# Shaping a nanobody against a GAF domain-containing protein

An aspartate on one of the target's strands draws hydrogen bonds from tyrosines of the starting nanobody. Around it lie helices and loops of this GAF domain-containing protein from Actinomycetes. Every structure and outcome here is a computer prediction, with nothing measured at the bench.

Target sequence: MEPLVYRAPMRSRRPEVPDGAGVERALAAGVCGLGGELPPSSPPGSAEEAASAVDGAYGERAARRLLRFAAVPDGAFAWTRDVDGAYLLGRLDGPYRYDASGPARAADLVHVRPCRWLPAPVDVARVPAAVVAAFGRGGRNFQRIRADDAGAQTASLWS

Starting nanobody: QVQLVESGGGSVQAGGSLRLSCAASGYGVRYFNMGWFRQAPGKEREGVAALSRANGETYYADSVKGRFTVSLDNAKNTVYLQMNSLKPEDTALYYCAAWQGYSGTVPSASEILYWGQGTQVTVSA

Modelled complex:
């Protein structure tokens, strides 16, 4: 089975959220996630409820992105890059939940899944070229990295 | 890699106070929850106080609630443990610890990613 590998920038579109806040929160809390705070009236109890609320607040494309994130299999790898340019590697390990806590909202990282992060950054010489390229193109979306060798290269770093 | 260096241990009489410090250095210090464990002679290492960045909260073992306070100076990357009303039972080697993940309580020793070398606290009757 080919390892799944994703780019998870965790960068907020909200200008008041400091650069790096999402990654800092993700590492401290052991999660990977998306932004897009929902109105406080009825926090969702499932990915499906969350997607309906996201559709209403942010539109259908955002809702579909959330459902794809929630559907990623456990064991899939996620790369992120902090404000210092260091590459961090994690692995999804658990189901979607909505996190309405103050720290999650302040970092704009409220749609989350449990994620085990390696505690030290990966040496850039060992980061797969496709991962470096994916972050070089920029953007804020959670996206699969589909290059042929990226899965095997990423998996070899996880031990 | 994070390095943790404790200081401030020593001997005091029962009822006294001590303030322990843990200076954290290395890459990614801001990405870790931090706290304090202790180990008395002949006992297992136990969690004492936790400062969870994940929850934005502090947690304490029942035996120290109301007497100990954990705090953080972000500018210095230093975690403190203020220990008041000390008892002979608090005598132990105190360790600074760092970990990742959610915790609604002081974590178990198995969850800790980095340990300091420890600082001795001795409380005489």
């Amino acid at each position: 089975m080919e390892p799944l590998v994703y780019r998870a920038p965790m960068r907020s579109r909200r200008p008041e959220v400091p650069d790096g806040a999402g990654v800092e929160r993700a590492l401290a809390a052991g999660v990977c996630g998306l932004g897009g705070e929902l109105p406080p009236s009825s926090p969702p109890g499932s990915a499906e409820e969350a997607a309906s609320a996201v559709d209403g607040a942010y539109g259908e494309r955002a809702a579909r992105r959330l459902l794809r994130f929630a559907a990623v299999p456990d064991g899939a790898f996620a790369w992120t890059r902090d404000v210092d340019g260091a590459y961090l590697l994690g692995r999804l390990d658990g189901p979607y939940r909505y996190d309405a806590s103050g720290p999650a909202r302040a970092a704009d990282l409220v749609h989350v899944r449990p994620c085990r992060w390696l505690p030290a950054p990966v040496d850039v010489a060992r980061v797969p070229a496709a991962v470096v390229a994916a972050f070089g193109r920029g953007g804020r979306n959670f996206q699969r990295i589909r290059a042929d060798d990226a899965g095997a290269q990423t998996a070899s770093l996880w031990s | 890699q994070v390095q943790l260096v404790e200081s401030g241990g020593g001997s005091v009489q029962a009822g006294g106070s001590l303030r322990l410090s843990c200076a954290a250095s290395g890459y990614g210090v801001r990405y870790f929850n931090m706290g304090w464990f202790r180990q008395a002679p002949g006992k297992e290492r136990e969690g004492v106080a936790a400062l969870s960045r994940a929850n934005g909260e502090t947690y304490y073992a029942d035996s120290v609630k109301g007497r100990f306070t954990v705090s953080l100076d972000n500018a210095k990357n230093t975690v403190y443990l203020q220990m008041n009303s000390l008892k002979p039972e608090d005598t132990a080697l105190y360790y600074c610890a760092a970990w990742q993940g959610y915790s609604g309580t002081v974590p178990s020793a198995s969850e800790i990613l980095y340990w300091g070398q420890g600082t001795q606290v001795t409380v005489s009757a």

Numbering runs sequentially along each chain, without an antibody scheme. Mutations are always in the binder, and each mutant is built on the working design, the best one so far.

## 1. Y27R/Y31N/L113Y

Is Y27R/Y31N/L113Y a downgrade from the starting design? Yes, a large predicted one, with no reliable pose.

In CDR1, Tyr27 and Tyr31 hydrogen-bond to target Asp82. Tyr27 also rests on target Ala86 and Pro121, and Tyr31 on target Glu24 and Leu27. Arginine and asparagine probably cannot reproduce that aromatic fit. Leu113 in CDR3 only grazes target Pro119.

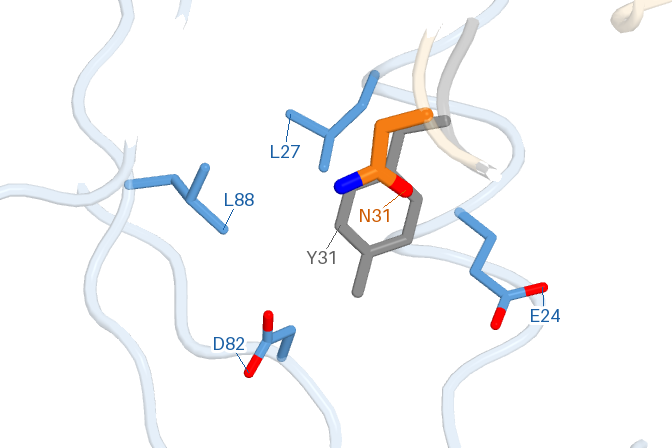
Y31N beside target Glu24, Leu27 and Asp82, with the old side chain gray, the new one orange and target residues blue. These views use one predicted model apiece and draw its polar contacts as dashes; only those that persist from model to model count as bonds in the text.

## 2. N55R/G56I

Is predicted binding lower or higher after N55R/G56I? Far lower, and the model cannot place the binder with confidence.

These CDR2 residues only brush target Pro103, with Asn55 also near target Arg25. The new arginine may repel Arg25, or isoleucine may strain a loop that relies on glycine's flexibility.

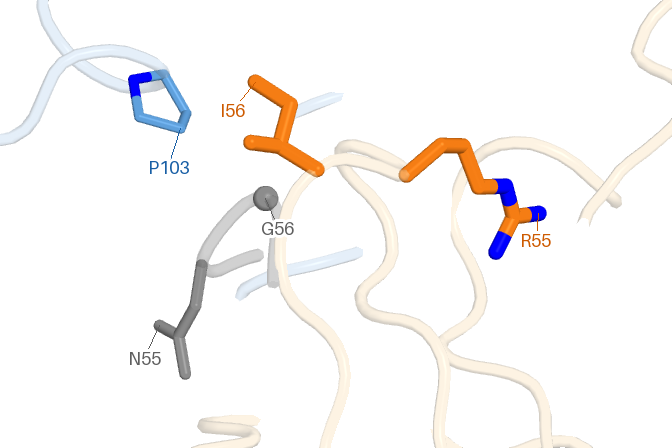
N55R/G56I laid onto the working design's pose, near target Pro103.

## 3. Y27F/Y31G

How would Y27F/Y31G change engagement with the target? It weakens predicted engagement.

Phe27 lacks the hydroxyl that reached target Asp82 and makes no steady contact. Gly31 keeps the backbone hydrogen bond to target Ala28 but loses every side-chain interaction. Binder Tyr102 loses its backbone bond to target Ala29, and a new salt bridge from binder Arg30 to target Glu24 evidently does not compensate.

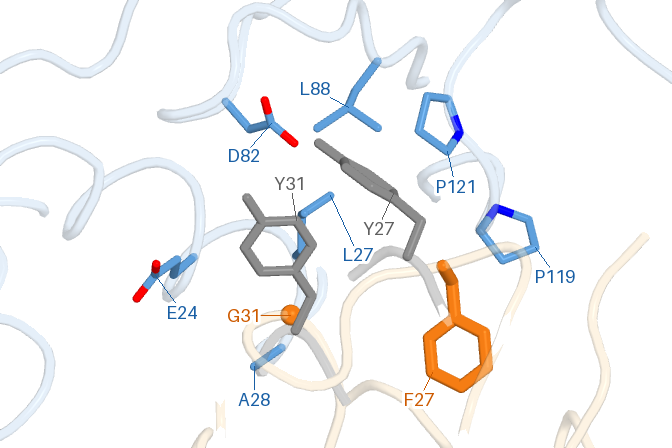
Y27F/Y31G with target Glu24, Leu27, Ala28, Asp82 and Pro121.

## 4. G28R/N55D

Does G28R/N55D leave the binder better or worse off? Better in the prediction, so it becomes the working design.

Gly28 in CDR1 made no steady contact, whereas Arg28 forms a salt bridge with target Asp84. That charge pairing plausibly explains the gain, though Asp55, which only skims target Pro103, arrives with it. The gain comes despite binder Tyr102 losing its backbone bond to target Ala29.

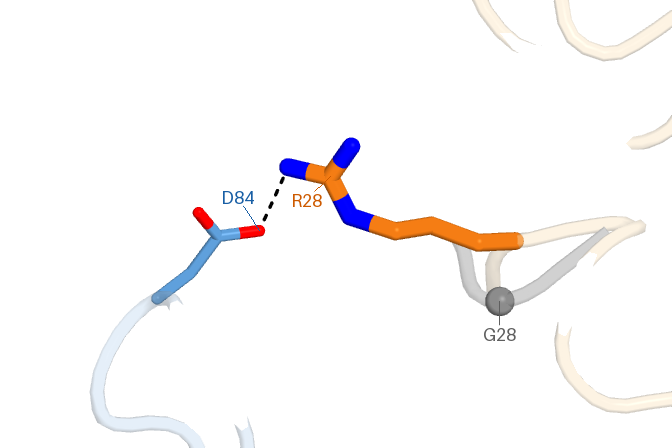
G28R beside target Asp84.

## 5. R30S/W99F/S103L

Is R30S/W99F/S103L bad news for binding? No, predicted binding rises, and all three mutations carry forward.

In the working design, Arg30 of CDR1 forms a salt bridge with target Glu24. The smaller Ser30 still lies against that glutamate and hydrogen-bonds to it. CDR3 positions 99 and 103 make no steady contact before or after, so the contacts leave the gain unexplained.

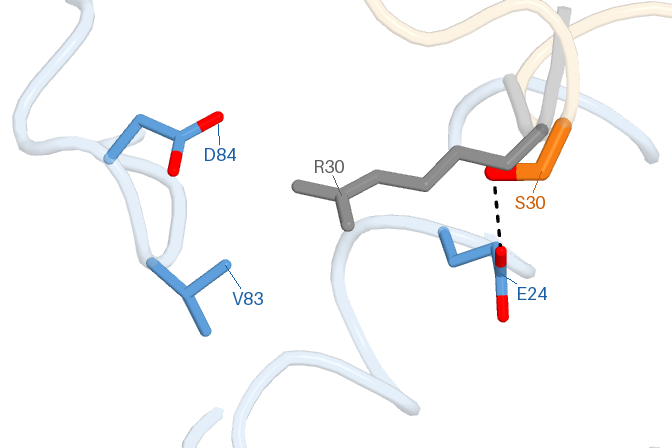
R30S with target Glu24, Val83 and Asp84.

## 6. T105P/L113P

Should T105P/L113P count as a step down? Yes, predicted binding falls.

Position 105 has no steady contact either way, and Pro113 gives up leucine's light touch on target Pro119. Farther off, binder Tyr27 loses its hold on target Asp82 and Ala86. Prolines restrict the backbone, so a reshaped CDR3 may be shifting CDR1.

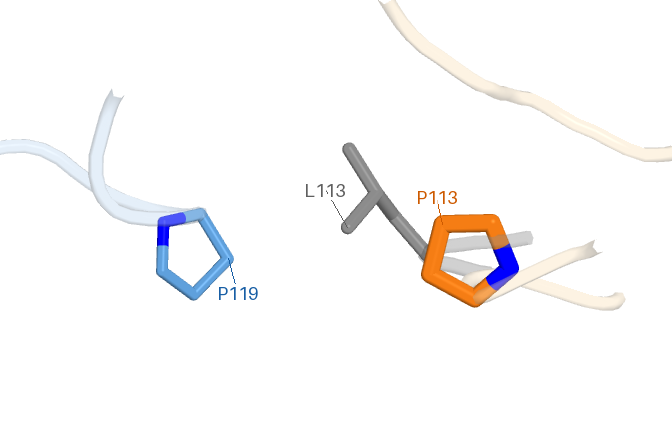
L113P near target Pro119.

## 7. Y102P/L113P

Does predicted binding go up or down with Y102P/L113P? Down, by a wide margin.

Tyr102 in CDR3 lightly touches target Arg25, Ala29, Arg97 and Asp99; proline only grazes Ala29. Binder Arg53 gains a salt bridge to target Glu24, and binder Gln100 a hydrogen bond to the backbone of target Leu27. Yet binder Tyr27 again lets go of target Asp82 and Ala86, casting suspicion on the shared L113P.

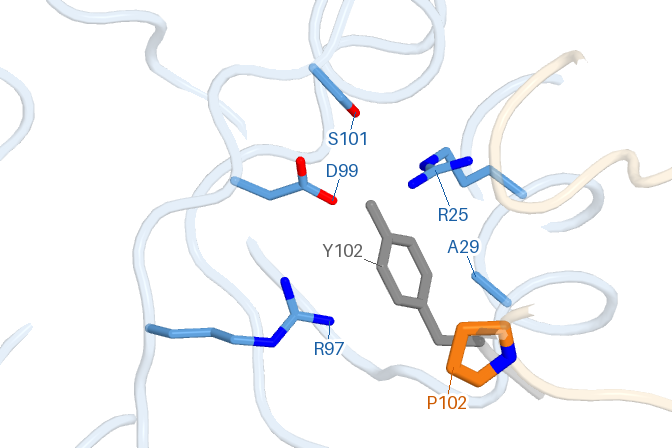
Y102P with target Arg25, Ala29, Arg97 and Asp99.

## 8. Y27E/S30A

What does Y27E/S30A do to engagement? The model expects it to weaken.

Glu27 loses all of tyrosine's steady contacts, and its charge probably suits the neighborhood of target Asp82 and Asp84 poorly. Ala30 still touches target Glu24 but cannot hydrogen-bond through its side chain. Binder Arg28 picks up target Asp82 and Pro121, apparently too little in return.

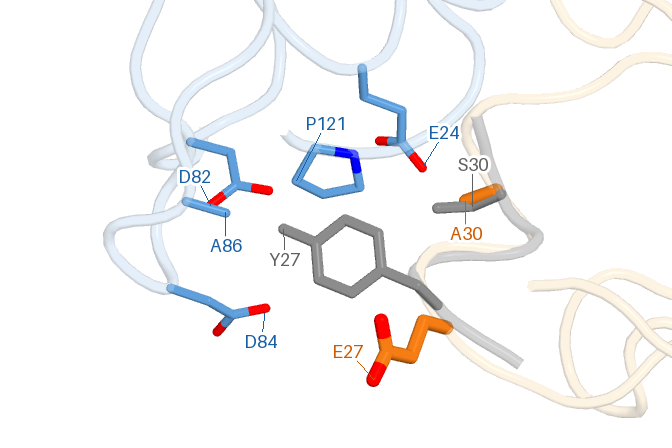
Y27E/S30A with target Glu24, Asp82, Asp84, Ala86 and Pro121.

## 9. Y31D/A54D/Y102D

Is binding better or worse with Y31D/A54D/Y102D? Much worse as modelled, with no dependable pose.

Asp31 would put negative charge where the tyrosine ring lay against target Glu24 and Asp82. Ala54 in CDR2 bonds through its backbone to target Arg25 and nestles against target Ala29, a spot that may not accommodate a charge. The loosely contacting position 102 cannot be judged separately.

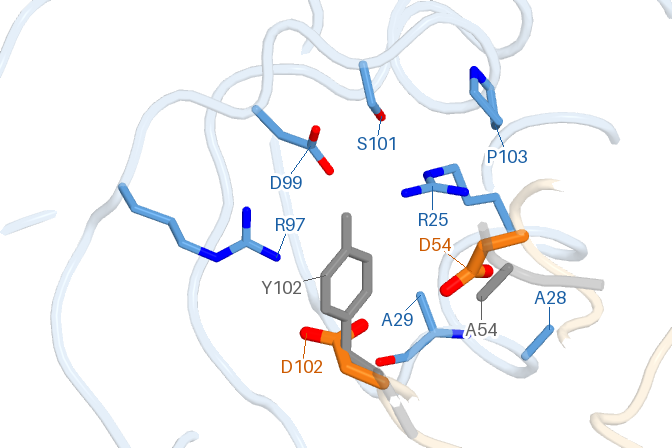
A54D/Y102D laid onto the working design's pose, near target Arg25, Ala28, Ala29 and Asp99.

## 10. R28H/A54Y

Does R28H/A54Y spell trouble? Yes, predicted binding drops sharply and the pose becomes uncertain.

Histidine is shorter than arginine and mostly neutral, so it is unlikely to keep the salt bridge to target Asp84. Tyrosine may also be too bulky where Ala54 meets the target helix at Arg25 and Ala29.

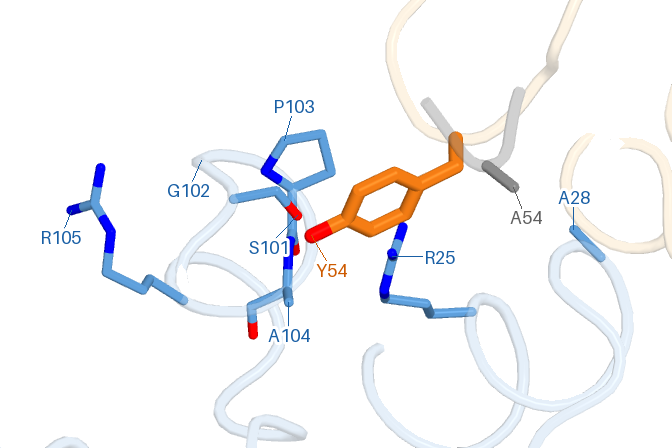
A54Y laid onto the working design's pose, near target Arg25, Ala28 and Pro103.

## 11. S30D/Y102P

Is S30D/Y102P a downgrade from the working design? No, it is a predicted upgrade, and both mutations are kept.

The contacts do not explain this. Asp30 trades serine's hydrogen bond for a like charge near target Glu24, and Pro102 merely grazes target Ala29. Proline might steady CDR3, and its presence here suggests that mutant 7 suffered from L113P or from the pairing.

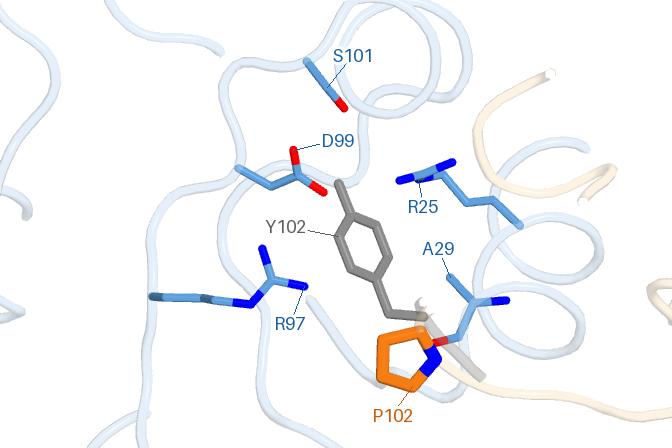
Y102P near target Arg25, Ala29, Arg97 and Asp99.

## 12. F32M/Q100E/Y114L

Is predicted binding lower or higher after F32M/Q100E/Y114L? Much lower, and no trustworthy pose emerges.

Phe32 in CDR1 and Tyr114 in CDR3 both lie against target Pro119. Aromatic rings stack well on proline, which methionine and leucine may not match. Glu100 also brings charge to where glutamine rests on the hydrophobic target Leu27.

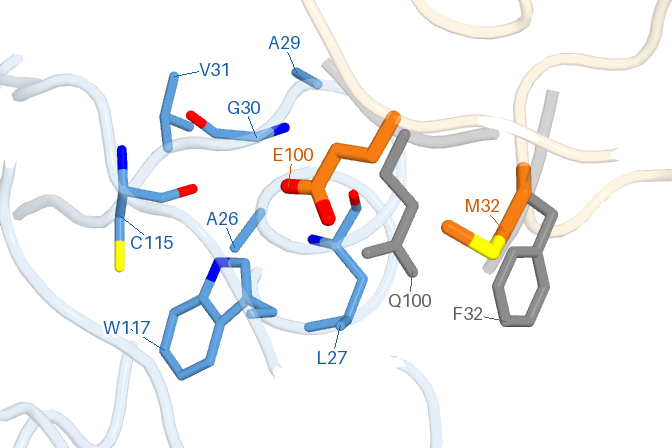
F32M/Q100E laid onto the working design's pose, near target Leu27, Gly30 and Trp117.

## 13. D30S/T105P

How would D30S/T105P alter engagement? It weakens it in the prediction.

Ser30 regains its hydrogen bond to target Glu24, binder Asp55 gains a salt bridge to target Arg25, and position 105 still makes no steady contact. These favorable-looking contacts cannot explain the loss. T105P also appears in mutant 6 and may distort CDR3, but it is never tested alone.

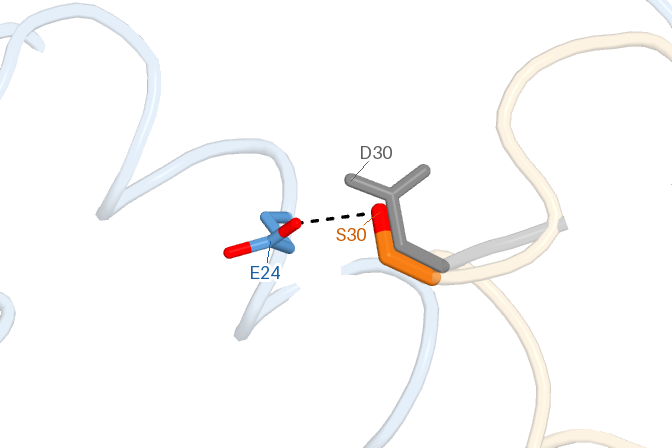
D30S beside target Glu24.

## 14. D55V/G101E/Y114M

Does D55V/G101E/Y114M leave binding better or worse? Far worse by prediction, without a settled pose.

Gly101 in CDR3 makes a backbone hydrogen bond with target Ala28, an approach that may leave no room for glutamate. Met114 removes a ring from target Pro119. Valine replaces Asp55, which only brushes target Pro103.

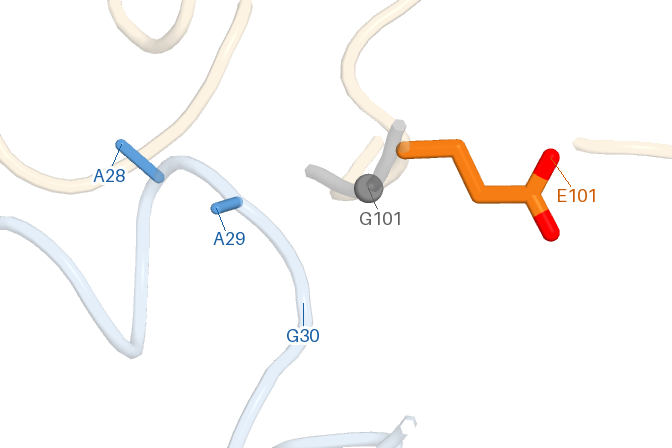
G101E with target Ala28, Ala29 and Gly30.

## 15. Y27F/Q100N

Is Y27F/Q100N bad news? Yes, predicted binding suffers badly.

Tyr27 hydrogen-bonds to target Asp82 and Asp84 in the working design. Lacking the hydroxyl, Phe27 leaves them, along with Ala86 and Pro121, for target Pro119. The shorter Asn100 touches target Gly30 instead of Leu27. Binder Arg53 gains contacts with target Glu24 and Ala28, suggesting a shifted fit.

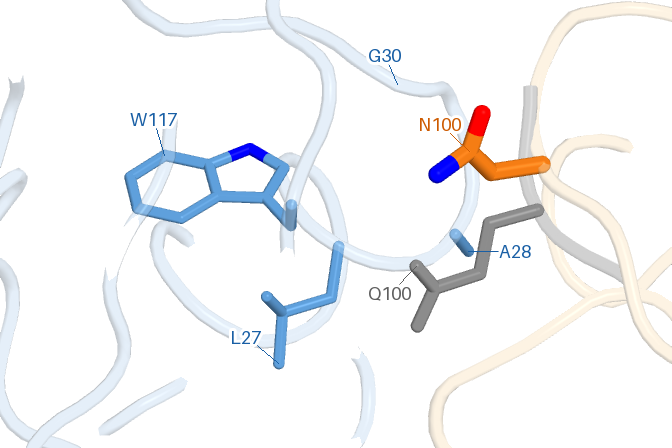
Q100N with target Leu27, Ala28, Gly30 and Trp117.

## 16. R28G/Q100L/P102F

Should R28G/Q100L/P102F be considered a downgrade? Yes, a large predicted one, and the pose is unresolved.

Gly28 cannot form the salt bridge to target Asp84. Branched Leu100 may fit target Leu27 less well than glutamine, while Phe102 adds bulk and relaxes the backbone near target Ala29. Any of these could contribute.

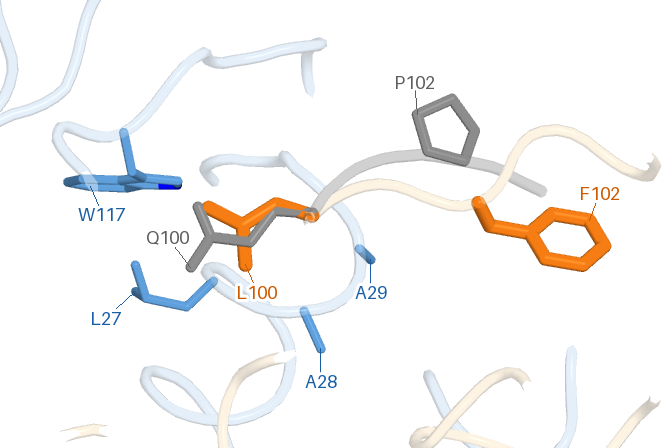
Q100L/P102F laid onto the working design's pose, near target Leu27, Ala28, Ala29 and Trp117.

## What this target wants

The best design is mutant 11, which carries G28R/R30D/N55D/W99F/Y102P/S103L relative to the start. Its predicted binding is far better, with a confidently modelled interface.

Final nanobody: QVQLVESGGGSVQAGGSLRLSCAASGYRVDYFNMGWFRQAPGKEREGVAALSRADGETYYADSVKGRFTVSLDNAKNTVYLQMNSLKPEDTALYYCAAFQGPLGTVPSASEILYWGQGTQVTVSA

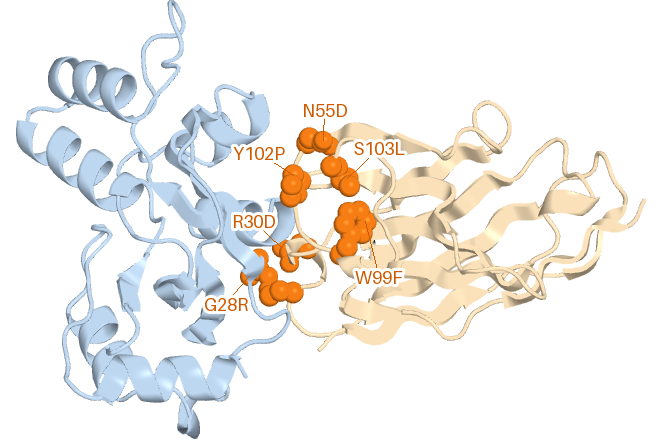
The final complex, with the target pale blue, the binder pale orange and the changed side chains as orange spheres.

The predictions favor a CDR1 that answers the target's aspartates: tyrosines at 27 and 31, offering both rings for packing and hydroxyls for Asp82, and arginine at 28 for Asp84. Position 30 is more tolerant, accepting serine or aspartate.

Along the target helix, they favor small Ala54 and Gly101 for close backbone hydrogen bonds, with binder Asn33 also bonding to the backbone of target Ala28. Binder Gln100 covers target Leu27, while the rings of binder Phe32 and Tyr114 meet target Pro119.

Because the mutations come in groups, the cautions are inferences. The predictions disfavor replacing the interface aromatics, adding bulk or charge at 54 and 101, changing Gln100, and placing proline at 105 or 113, although proline is accepted at 102.